The target was an OmpR/PhoB-type domain-containing protein from Alphaproteobacteria, possibly a single domain of a longer chain. The site comprised a set of strands and their neighbouring loops, and the binder was a nanobody (VHH).

Target sequence: MIILAADAVGAVSPQWNQGCDGFPQKLLGFLDLELDVITYRVRRNGRIIHLTPTAFRLLYHLIKNPRRVYSRDELKNAAWPHAVHVGPRTVDVHIGRLRTALNAVGGHNFIRTVRSVGYALAE

Starting nanobody: QLQLVESGGGLVQAGGSLRLSCTASGSTFLMGWFRQGPGKEREFVAVISWSGSNTYYVDSVKGRFTISRDNAKNTLYLQMNSLKSEDTAVYYCAANRYYNIGSFEYWGKGTRVTVSS

Computed backbone of the complex, before any changes:
């Protein structure tokens, strides 16, 4: 199985994970936050966090590009099916739930609100 | 800038043990060890995620080397047992603050390990 170092791998830089059997497919991370997209498991500070499917999809999108500010429309399009219409308040509610779940185990708040713009995963 | 400082390298007899350390100046998600032997390209040795629940080793060191970390001290370790002459190399600490498939952003200057027969 090719670790999708192919995402970054193109021909250019994959060095260590191409020969490393057993590295988890689709492990994403941000400091003490770990997300395994195969098992749908999220850990913060080593502790498992339960997320609703929508909260998980929001986190997945945010963690792929740390510090990038995503608009409410971008987050809607990433976390809800195309046929489902949701307003921006719905995005805000689910971001709030995600923030609460991540912060319940302590530590810094990683979900930042950027006034008039959107949300980011950042320190 | 994240800084990584390795220590613990030295001269050791084959069959012996050595423990390498790497102190990071801040928090990291992935940390790993690489090594470069004489006349060889740098090669992967081991990697560990922040929680420690994801560790991986190159086949040639499995069972002999153990990677671990102490997140309260921002310190990465490599316990090397049953050392062989082929383990002689400069060992580099590497880290990412975020997941970054295929490469590491931050590197230490390395610590030399020499295994004598």
């Amino acid at each position: 199985m090719i670790i999708l170092a192919a995402d970054a791998v193109g021909a250019v830089s994959p060095q260590w994970n191409q020969g490393c059997d057993g590295f988890p497919q689709k492990l994403l991370g941000f400091l003490d936050l770990e997300l395994d997209v195969i098992t749908y498991r999220v850990r913060r500070n080593g502790r498992i966090i339960h997320l609703t499917p929508t909260a998980f999809r929001l986190l997945y999108h945010l963690i792929k590009n740390p510090r990038r500010v995503y608009s409410r429309d971008e987050l809607k399009n990433a976390a809800w099916p195309h046929a489902v219409h949701v307003g921006p308040r719905t995005v805000d509610v689910h971001i709030g739930r995600l923030r609460t779940a991540l912060n319940a185990v302590g530590g810094h708040n990683f979900i930042r609100t950027v006034r008039s713009v959107g949300y980011a995963l950042a320190e | 800038q994240l800084q990584l400082v390795e220590s613990g390298g030295g001269l050791v007899q084959a069959g012996g043990s050595l423990r390498l350390s790497c102190t990071a100046s801040g928090s990291t998600f992935l940390m790993g060890w690489f090594r470069q032997g004489p006349g060889k390209e740098r090669e992967f040795v081991a990697v560990i995620s922040w929680s420690g629940s994801n560790t991986y080793y190159v086949d040639s060191v499995k069972g002999r080397f153990t990677i671990s970390r102490d997140n309260a001290k921002n310190t990465l370790y490599l316990q090397m047992n049953s050392l062989k002459s082929e383990d002689t190399a400069v060992y580099y600490c590497a880290a990412n603050r975020y997941y970054n498939i295929g490469s590491f952003e931050y590197w230490g200057k390395g610590t030399r390990v020499t295994v004598s027969s």

Residues are numbered sequentially along each chain, not by an antibody scheme. All structures and binding outcomes were predicted by computer, not measured. Each design was made from, and compared with, the best one so far, called the baseline.

## Design 1: Tyr98Asn

The nanobody's Tyr98 lay against the target's Phe30, Pro66 and Arg67 and hydrogen-bonded to Arg67. With asparagine in its place, the modelled interface deteriorated, and the nanobody could not be placed reliably. The short amide probably could not cover the surface that the aromatic ring had reached.

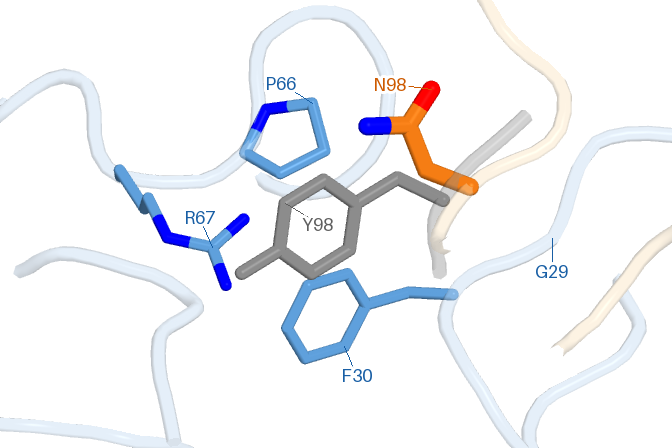
Tyr98Asn is shown with the old side chain in gray, the new one in orange, and target residues Phe30, Pro66 and Arg67 in blue. Throughout, dashed lines are the polar contacts of just the one model drawn; only those that persist from model to model count as bonds in the text.

## Design 2: Trp50Phe and Gly102Asn

Trp50 rested on the target's Leu31, Asp32 and Asn45, with its backbone hydrogen-bonded to Glu34, while Gly102 only grazed the target loop from Ser13 to Asn17. Mutating both left the modelled interface essentially unchanged, and neither mutation was kept. Phe50 retained the packing but lost the hydrogen bond, Asn102 stayed peripheral, and the nanobody's Ile101 gained backbone hydrogen bonds to the target's Trp16 and Asn17. Losses and gains may have cancelled.

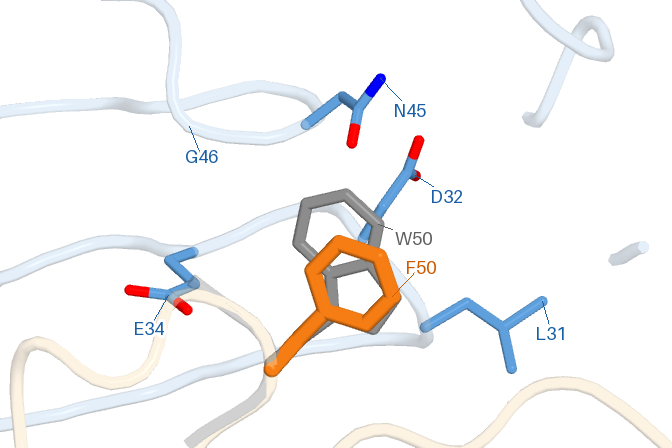
Trp50Phe is shown beside the target's Leu31, Asp32, Glu34 and Asn45.

## Design 3: Trp50His

The same tryptophan, lying on the target's Leu31, Asp32 and Asn45, was changed to histidine alone. The modelled interface improved, and this design became the baseline. The nanobody shifted, with His50 leaving Asn45 but keeping the other packing and the backbone hydrogen bond to the target's Glu34. A compact, polar ring may suit a spot where a leucine adjoins acidic residues.

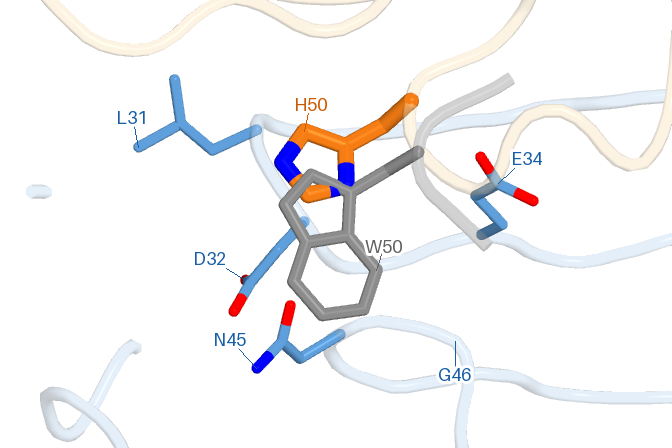
Trp50His appears with the target's Leu31, Asp32, Glu34 and Asn45.

## Design 4: Phe29Ile

Isoleucine replaced Phe29, which spread across the target's Leu27, Leu28, Gly29, Leu31 and Glu34. The modelled interface deteriorated sharply, and no dependable binding arrangement emerged. Because glycine has no side chain, the target's Gly29 probably offered a flat surface that a ring could cover better than a branched side chain.

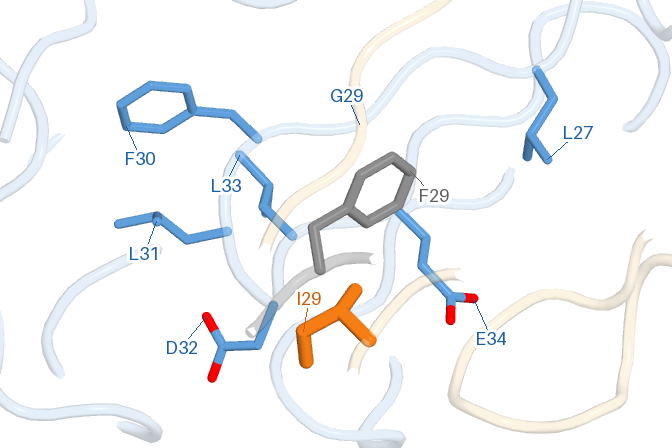
Phe29Ile is drawn with the target's Leu27, Gly29, Leu31 and Glu34.

## Design 5: Ser49Asn and Gly102Asn

Ser49 hydrogen-bonded to the target's Glu34, and Gly102 brushed its Pro14 and Asn17. When both became asparagine, the modelled interface deteriorated. Asn49 leaned on the target's Leu27, and neither it nor His50 now bonded to Glu34. Asn102 bonded to the target's Asn17 and Ile101 engaged its Trp16, but these gains apparently did not offset the losses at the glutamate.

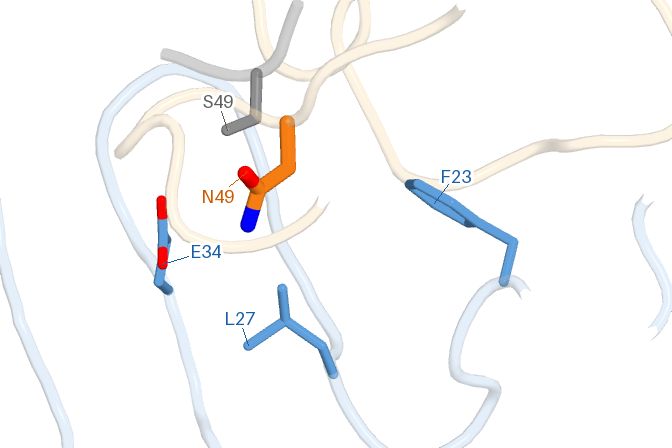
Ser49Asn is shown near the target's Phe23, Leu27 and Glu34.

## Design 6: His50Gln

His50, which touched the target's Leu31 and Asp32 and bonded through its backbone to Glu34, was exchanged for glutamine. The modelled interface deteriorated. Gln50 stayed against Asp32 and hydrogen-bonded to the target's Asn45, but gave up Leu31 and Glu34. Polarity without a ring seemed insufficient here.

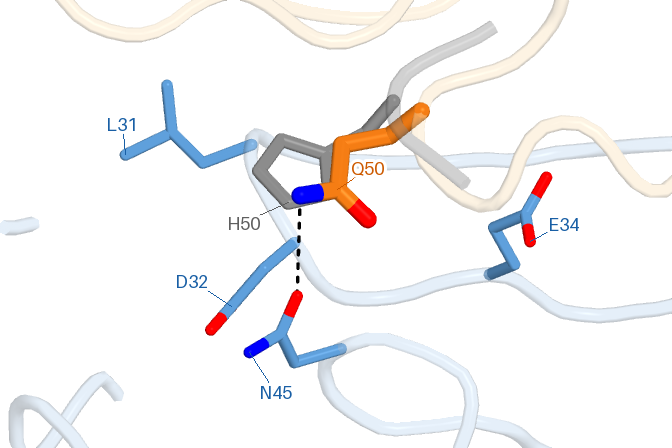
His50Gln appears beside the target's Leu31, Asp32, Glu34 and Asn45.

## Design 7: Arg97Leu

Arg97 lay against the target's Leu31, their backbones hydrogen-bonded, and its positive charge sat close to that of the target's Arg67. Substituting leucine caused the modelled interface to deteriorate. The Leu31 contacts survived, the like-charge pairing disappeared and His50 reached the target's Asn45, so the contacts did not explain the result.

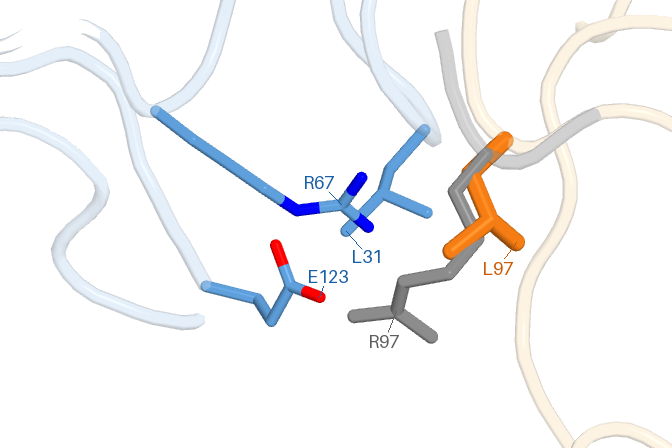
Arg97Leu is shown with the target's Leu31, Arg67 and Glu123.

## Design 8: Ser51Gln

Ser51 hydrogen-bonded to the target's Glu34 through both its backbone and its hydroxyl. With glutamine there, the modelled interface deteriorated severely, and the nanobody's position became uncertain. Glutamine can also donate hydrogen bonds, but its donor probably lay too far from the backbone to reproduce serine's close grip on the carboxylate.

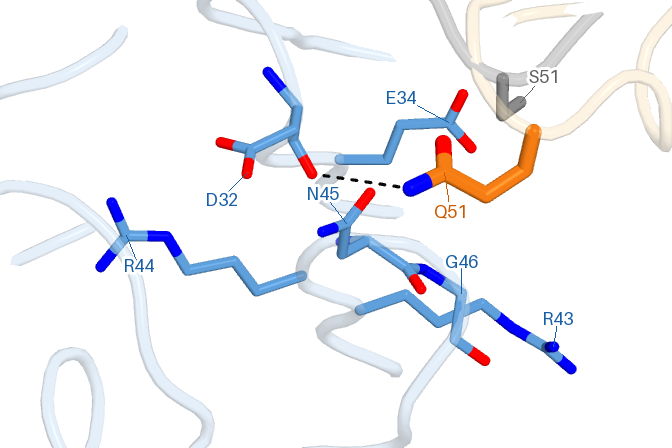
Ser51Gln is drawn near the target's Asp32, Glu34, Arg43 and Asn45.

## Design 9: Ser49Asn and His50Tyr

Ser49 and the backbone of His50 both bonded to the target's Glu34, and the histidine also touched its Leu31 and Asp32. The modelled interface deteriorated under the double mutation. Yet those contacts all persisted, while Asn49 added the target's Leu27 and Tyr50 hydrogen-bonded to its Asn45. The contacts gave no clear cause, and neither mutation could be blamed alone.

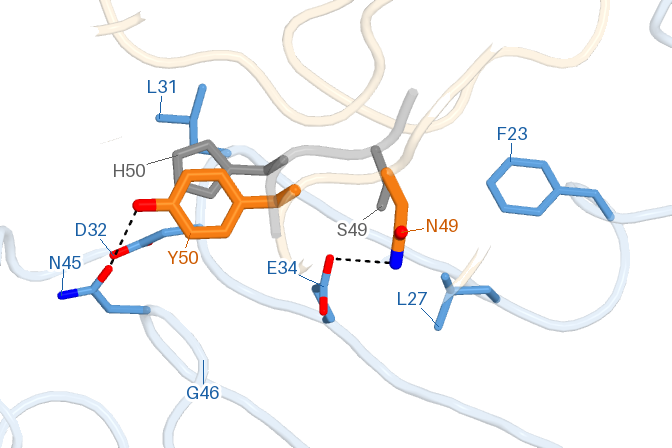
Ser49Asn and His50Tyr appear with the target's Leu27, Leu31, Asp32, Glu34 and Asn45.

## Design 10: His50Phe

Phenylalanine took the place of His50 against the target's Leu31 and Asp32. The result was a large deterioration of the modelled interface. The packing remained, and the nanobody's Tyr56 gained the target's Phe23, but the backbone bond from position 50 to the target's Glu34 vanished, as in Design 2. A wholly nonpolar ring may have sat poorly beside the acidic residues.

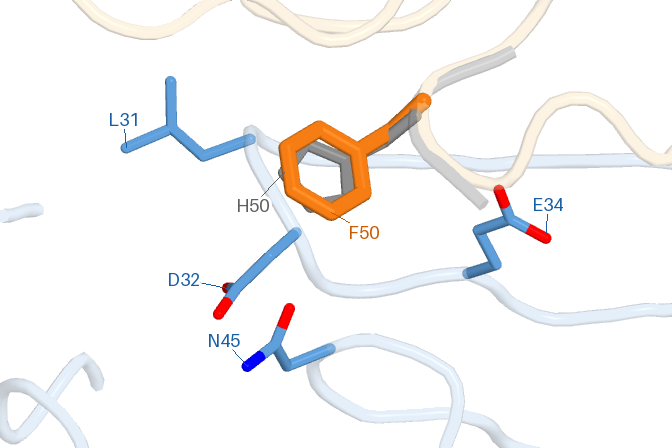
His50Phe is shown against the target's Leu31, Asp32, Glu34 and Asn45.

## Design 11: Phe29Leu

Phe29, covering the target strand around Gly29, was this time mutated to leucine. The modelled interface deteriorated greatly, leaving no trustworthy arrangement of the complex. Since leucine and isoleucine branch differently but fared alike, the position probably needed the broad aromatic face as well as hydrophobicity.

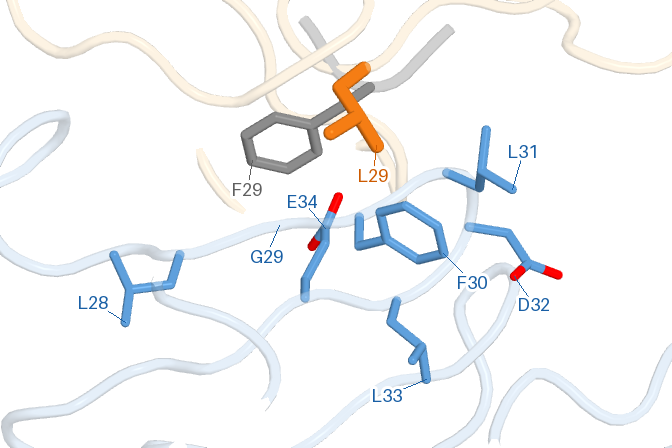
Phe29Leu appears with the target's Leu28, Gly29, Leu31 and Glu34.

## Design 12: Ser49Phe

Ser49, a hydrogen-bond partner of the target's Glu34, became phenylalanine. The modelled interface deteriorated steeply, and the nanobody found no well-defined placement. The mutation removed a hydroxyl and probably forced a bulky, nonpolar ring into a space suited to a small polar group.

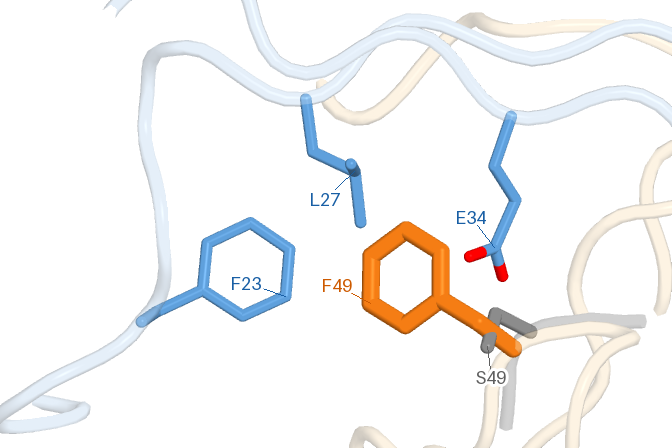
Ser49Phe is drawn beside the target's Phe23, Leu27 and Glu34.

## Design 13: Gly102Ser

Serine was introduced at Gly102, which made only glancing contact with the target's Pro14 and Asn17. The modelled interface deteriorated. Ser102 itself hardly met the target, but contacts changed elsewhere: His50 and Ser51 lost their backbone bonds to the target's Glu34, although the nanobody's Ser53 gained a bond to it. Glycine may have allowed a loop shape that kept distant contacts aligned.

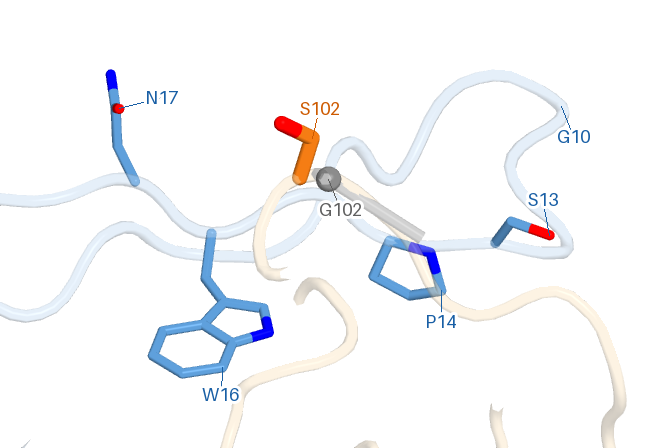
Gly102Ser is shown near the target's Ser13, Pro14, Trp16 and Asn17.

## Design 14: Ser51Lys

Lysine replaced Ser51, whose backbone and hydroxyl both held the target's Glu34. The modelled interface deteriorated drastically, with no reliable binding geometry. As with glutamine, the long side chain probably disrupted a short-range fit, and a charge opposite to the glutamate's did not compensate.

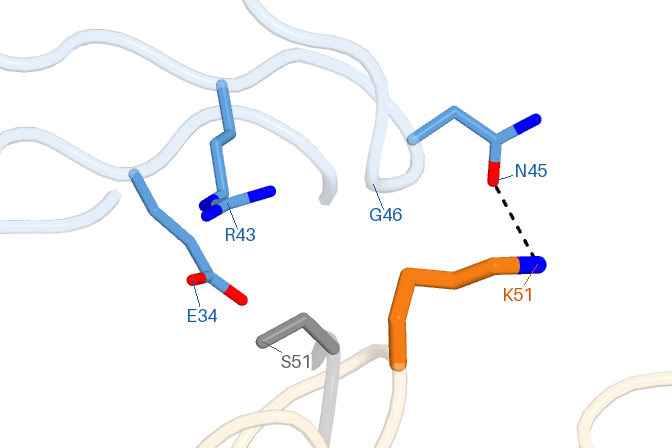
Ser51Lys appears beside the target's Glu34, Arg43, Asn45 and Gly46.

## Design 15: Tyr99Gly

Tyr99 lay on the target's Pro24 and Leu28, hydrogen-bonded to the Pro24 backbone, and paired its own backbone with that of the target's Gly29. On mutation to glycine, the modelled interface improved, giving a new baseline that also carried Trp50His. The backbone pairing survived, the nanobody's Tyr56 and Ile101 settled against the target's Phe23, and Ile101 also reached its Trp16. Removing the ring may have let neighbouring residues approach more closely.

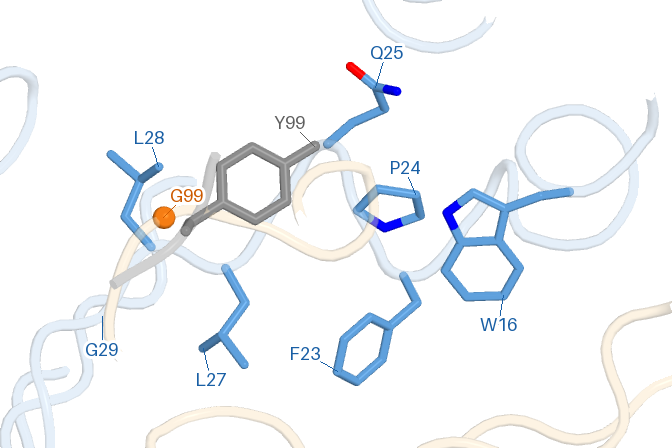
Tyr99Gly is drawn with the target's Phe23, Pro24, Leu28 and Gly29.

## Design 16: Ser49Leu and Gly102Asn

In this baseline, Ser49 still bonded to the target's Glu34, and Gly102 skimmed its Trp16 and Asn17. With both mutated, the modelled interface deteriorated. The nanobody shifted, and Asn102 formed hydrogen bonds to Trp16 and Asn17. Leu49, however, merely rested against Glu34, and His50 and Ser51 lost their bonds to it. Loss of that polar network probably outweighed the gains, though the mutations were not separated.

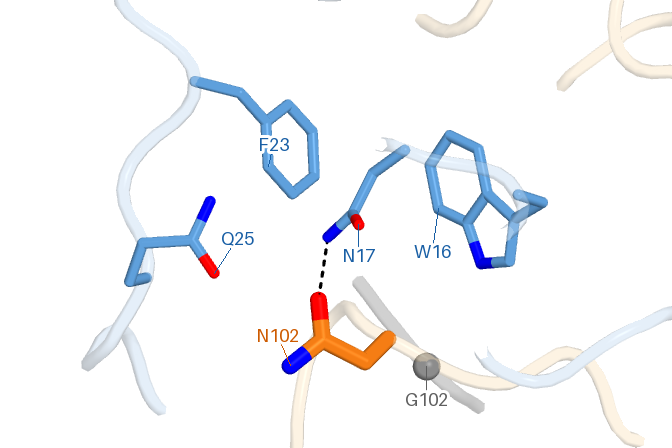
Gly102Asn is shown with the target's Trp16, Asn17, Phe23 and Gln25.

## Design 17: Leu30Ala and Ser53Glu

Leu30 lightly touched the target's Phe23, and Ser53 just reached its Glu34 and Arg43. Together the mutations improved the modelled interface, and both entered the baseline. Ala30 made no persistent contact, while Glu53 lay against Arg43. Tyr56 gained a hydrogen bond to the backbone of the target's Asp21, and Ile101 paired backbones with its Leu27, although some packing elsewhere was lost. Charge complementarity at Arg43 or reduced bulk at position 30 may have helped, but neither was tested alone.

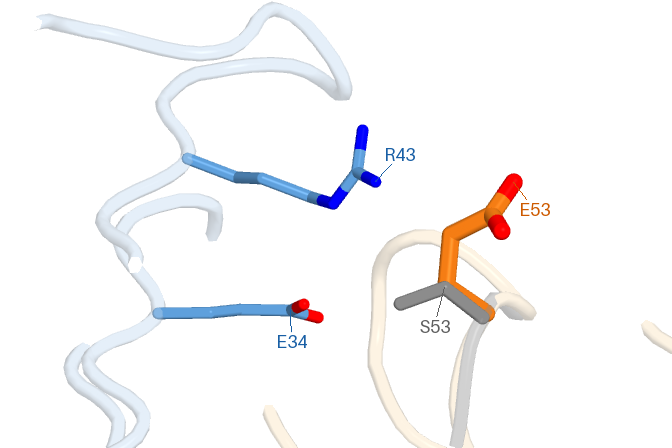
Ser53Glu appears next to the target's Glu34 and Arg43.

## Design 18: Thr28Tyr

Thr28, in faint contact with the target's Leu31, was changed to tyrosine. The modelled interface deteriorated, so the baseline stood. The ring engaged Leu31 no more closely. The nanobody's Phe44 regained contact with the target's Cys20, but Tyr56 and Gly102 lost their hydrogen bonds to the target's Asp21 and Trp16, respectively. The added bulk may have disturbed the fit indirectly.

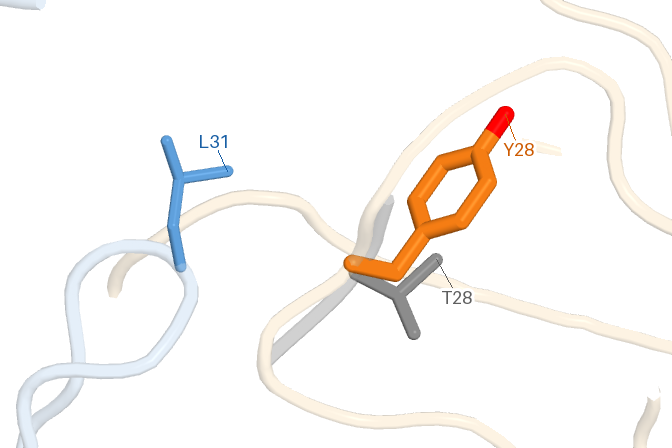
Thr28Tyr is shown beside the target's Leu31.

## The resulting nanobody

Design 17 was the best of the series. It carried Leu30Ala, Trp50His, Ser53Glu and Tyr99Gly, and its modelled interface was confidently predicted and greatly improved over the start.

Its sequence was: QLQLVESGGGLVQAGGSLRLSCTASGSTFAMGWFRQGPGKEREFVAVISHSGENTYYVDSVKGRFTISRDNAKNTLYLQMNSLKSEDTAVYYCAANRYGNIGSFEYWGKGTRVTVSS

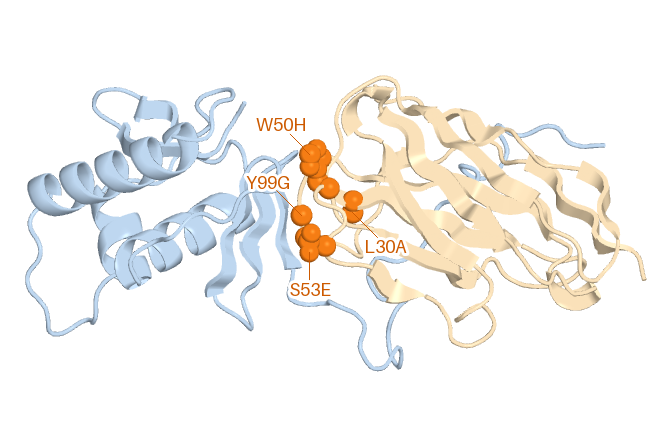
The whole complex is shown with the target in pale blue, the nanobody in pale orange, and the side chains that differ from the start as orange spheres.

## What the target wanted from a binder

The predictions favored small hydrogen-bond donors around the target's Glu34, supplied by the nanobody's Ser49 and Ser51 and the backbone of His50. Every design that enlarged either serine deteriorated, and the compact, polar ring of histidine was the best option tried at position 50.

Along the target strand from Leu27 to Phe30 and the adjoining Leu31, they favored aromatic rings at nanobody positions 29 and 98, with backbone pairing from Arg97, Gly99 and Ile101. Arginine did better than leucine at position 97 and formed a salt bridge with the target's Glu123 in the best design. In that model, the nanobody's Phe34, Phe44 and Phe104 also surrounded the target's Trp16, while Val47, Tyr56 and Ile101 covered its Phe23, although none of these was mutated.

Elsewhere on the nanobody, the predictions favored glycine at positions 99 and 102 and, as a pair, alanine at 30 with glutamate at 53. They argued against aliphatic replacements for Phe29, long or bulky residues at 49 and 51, phenylalanine at 50 and tyrosine at 28, and against gaining peripheral contacts at the expense of the hydrogen bonds to the target's Glu34.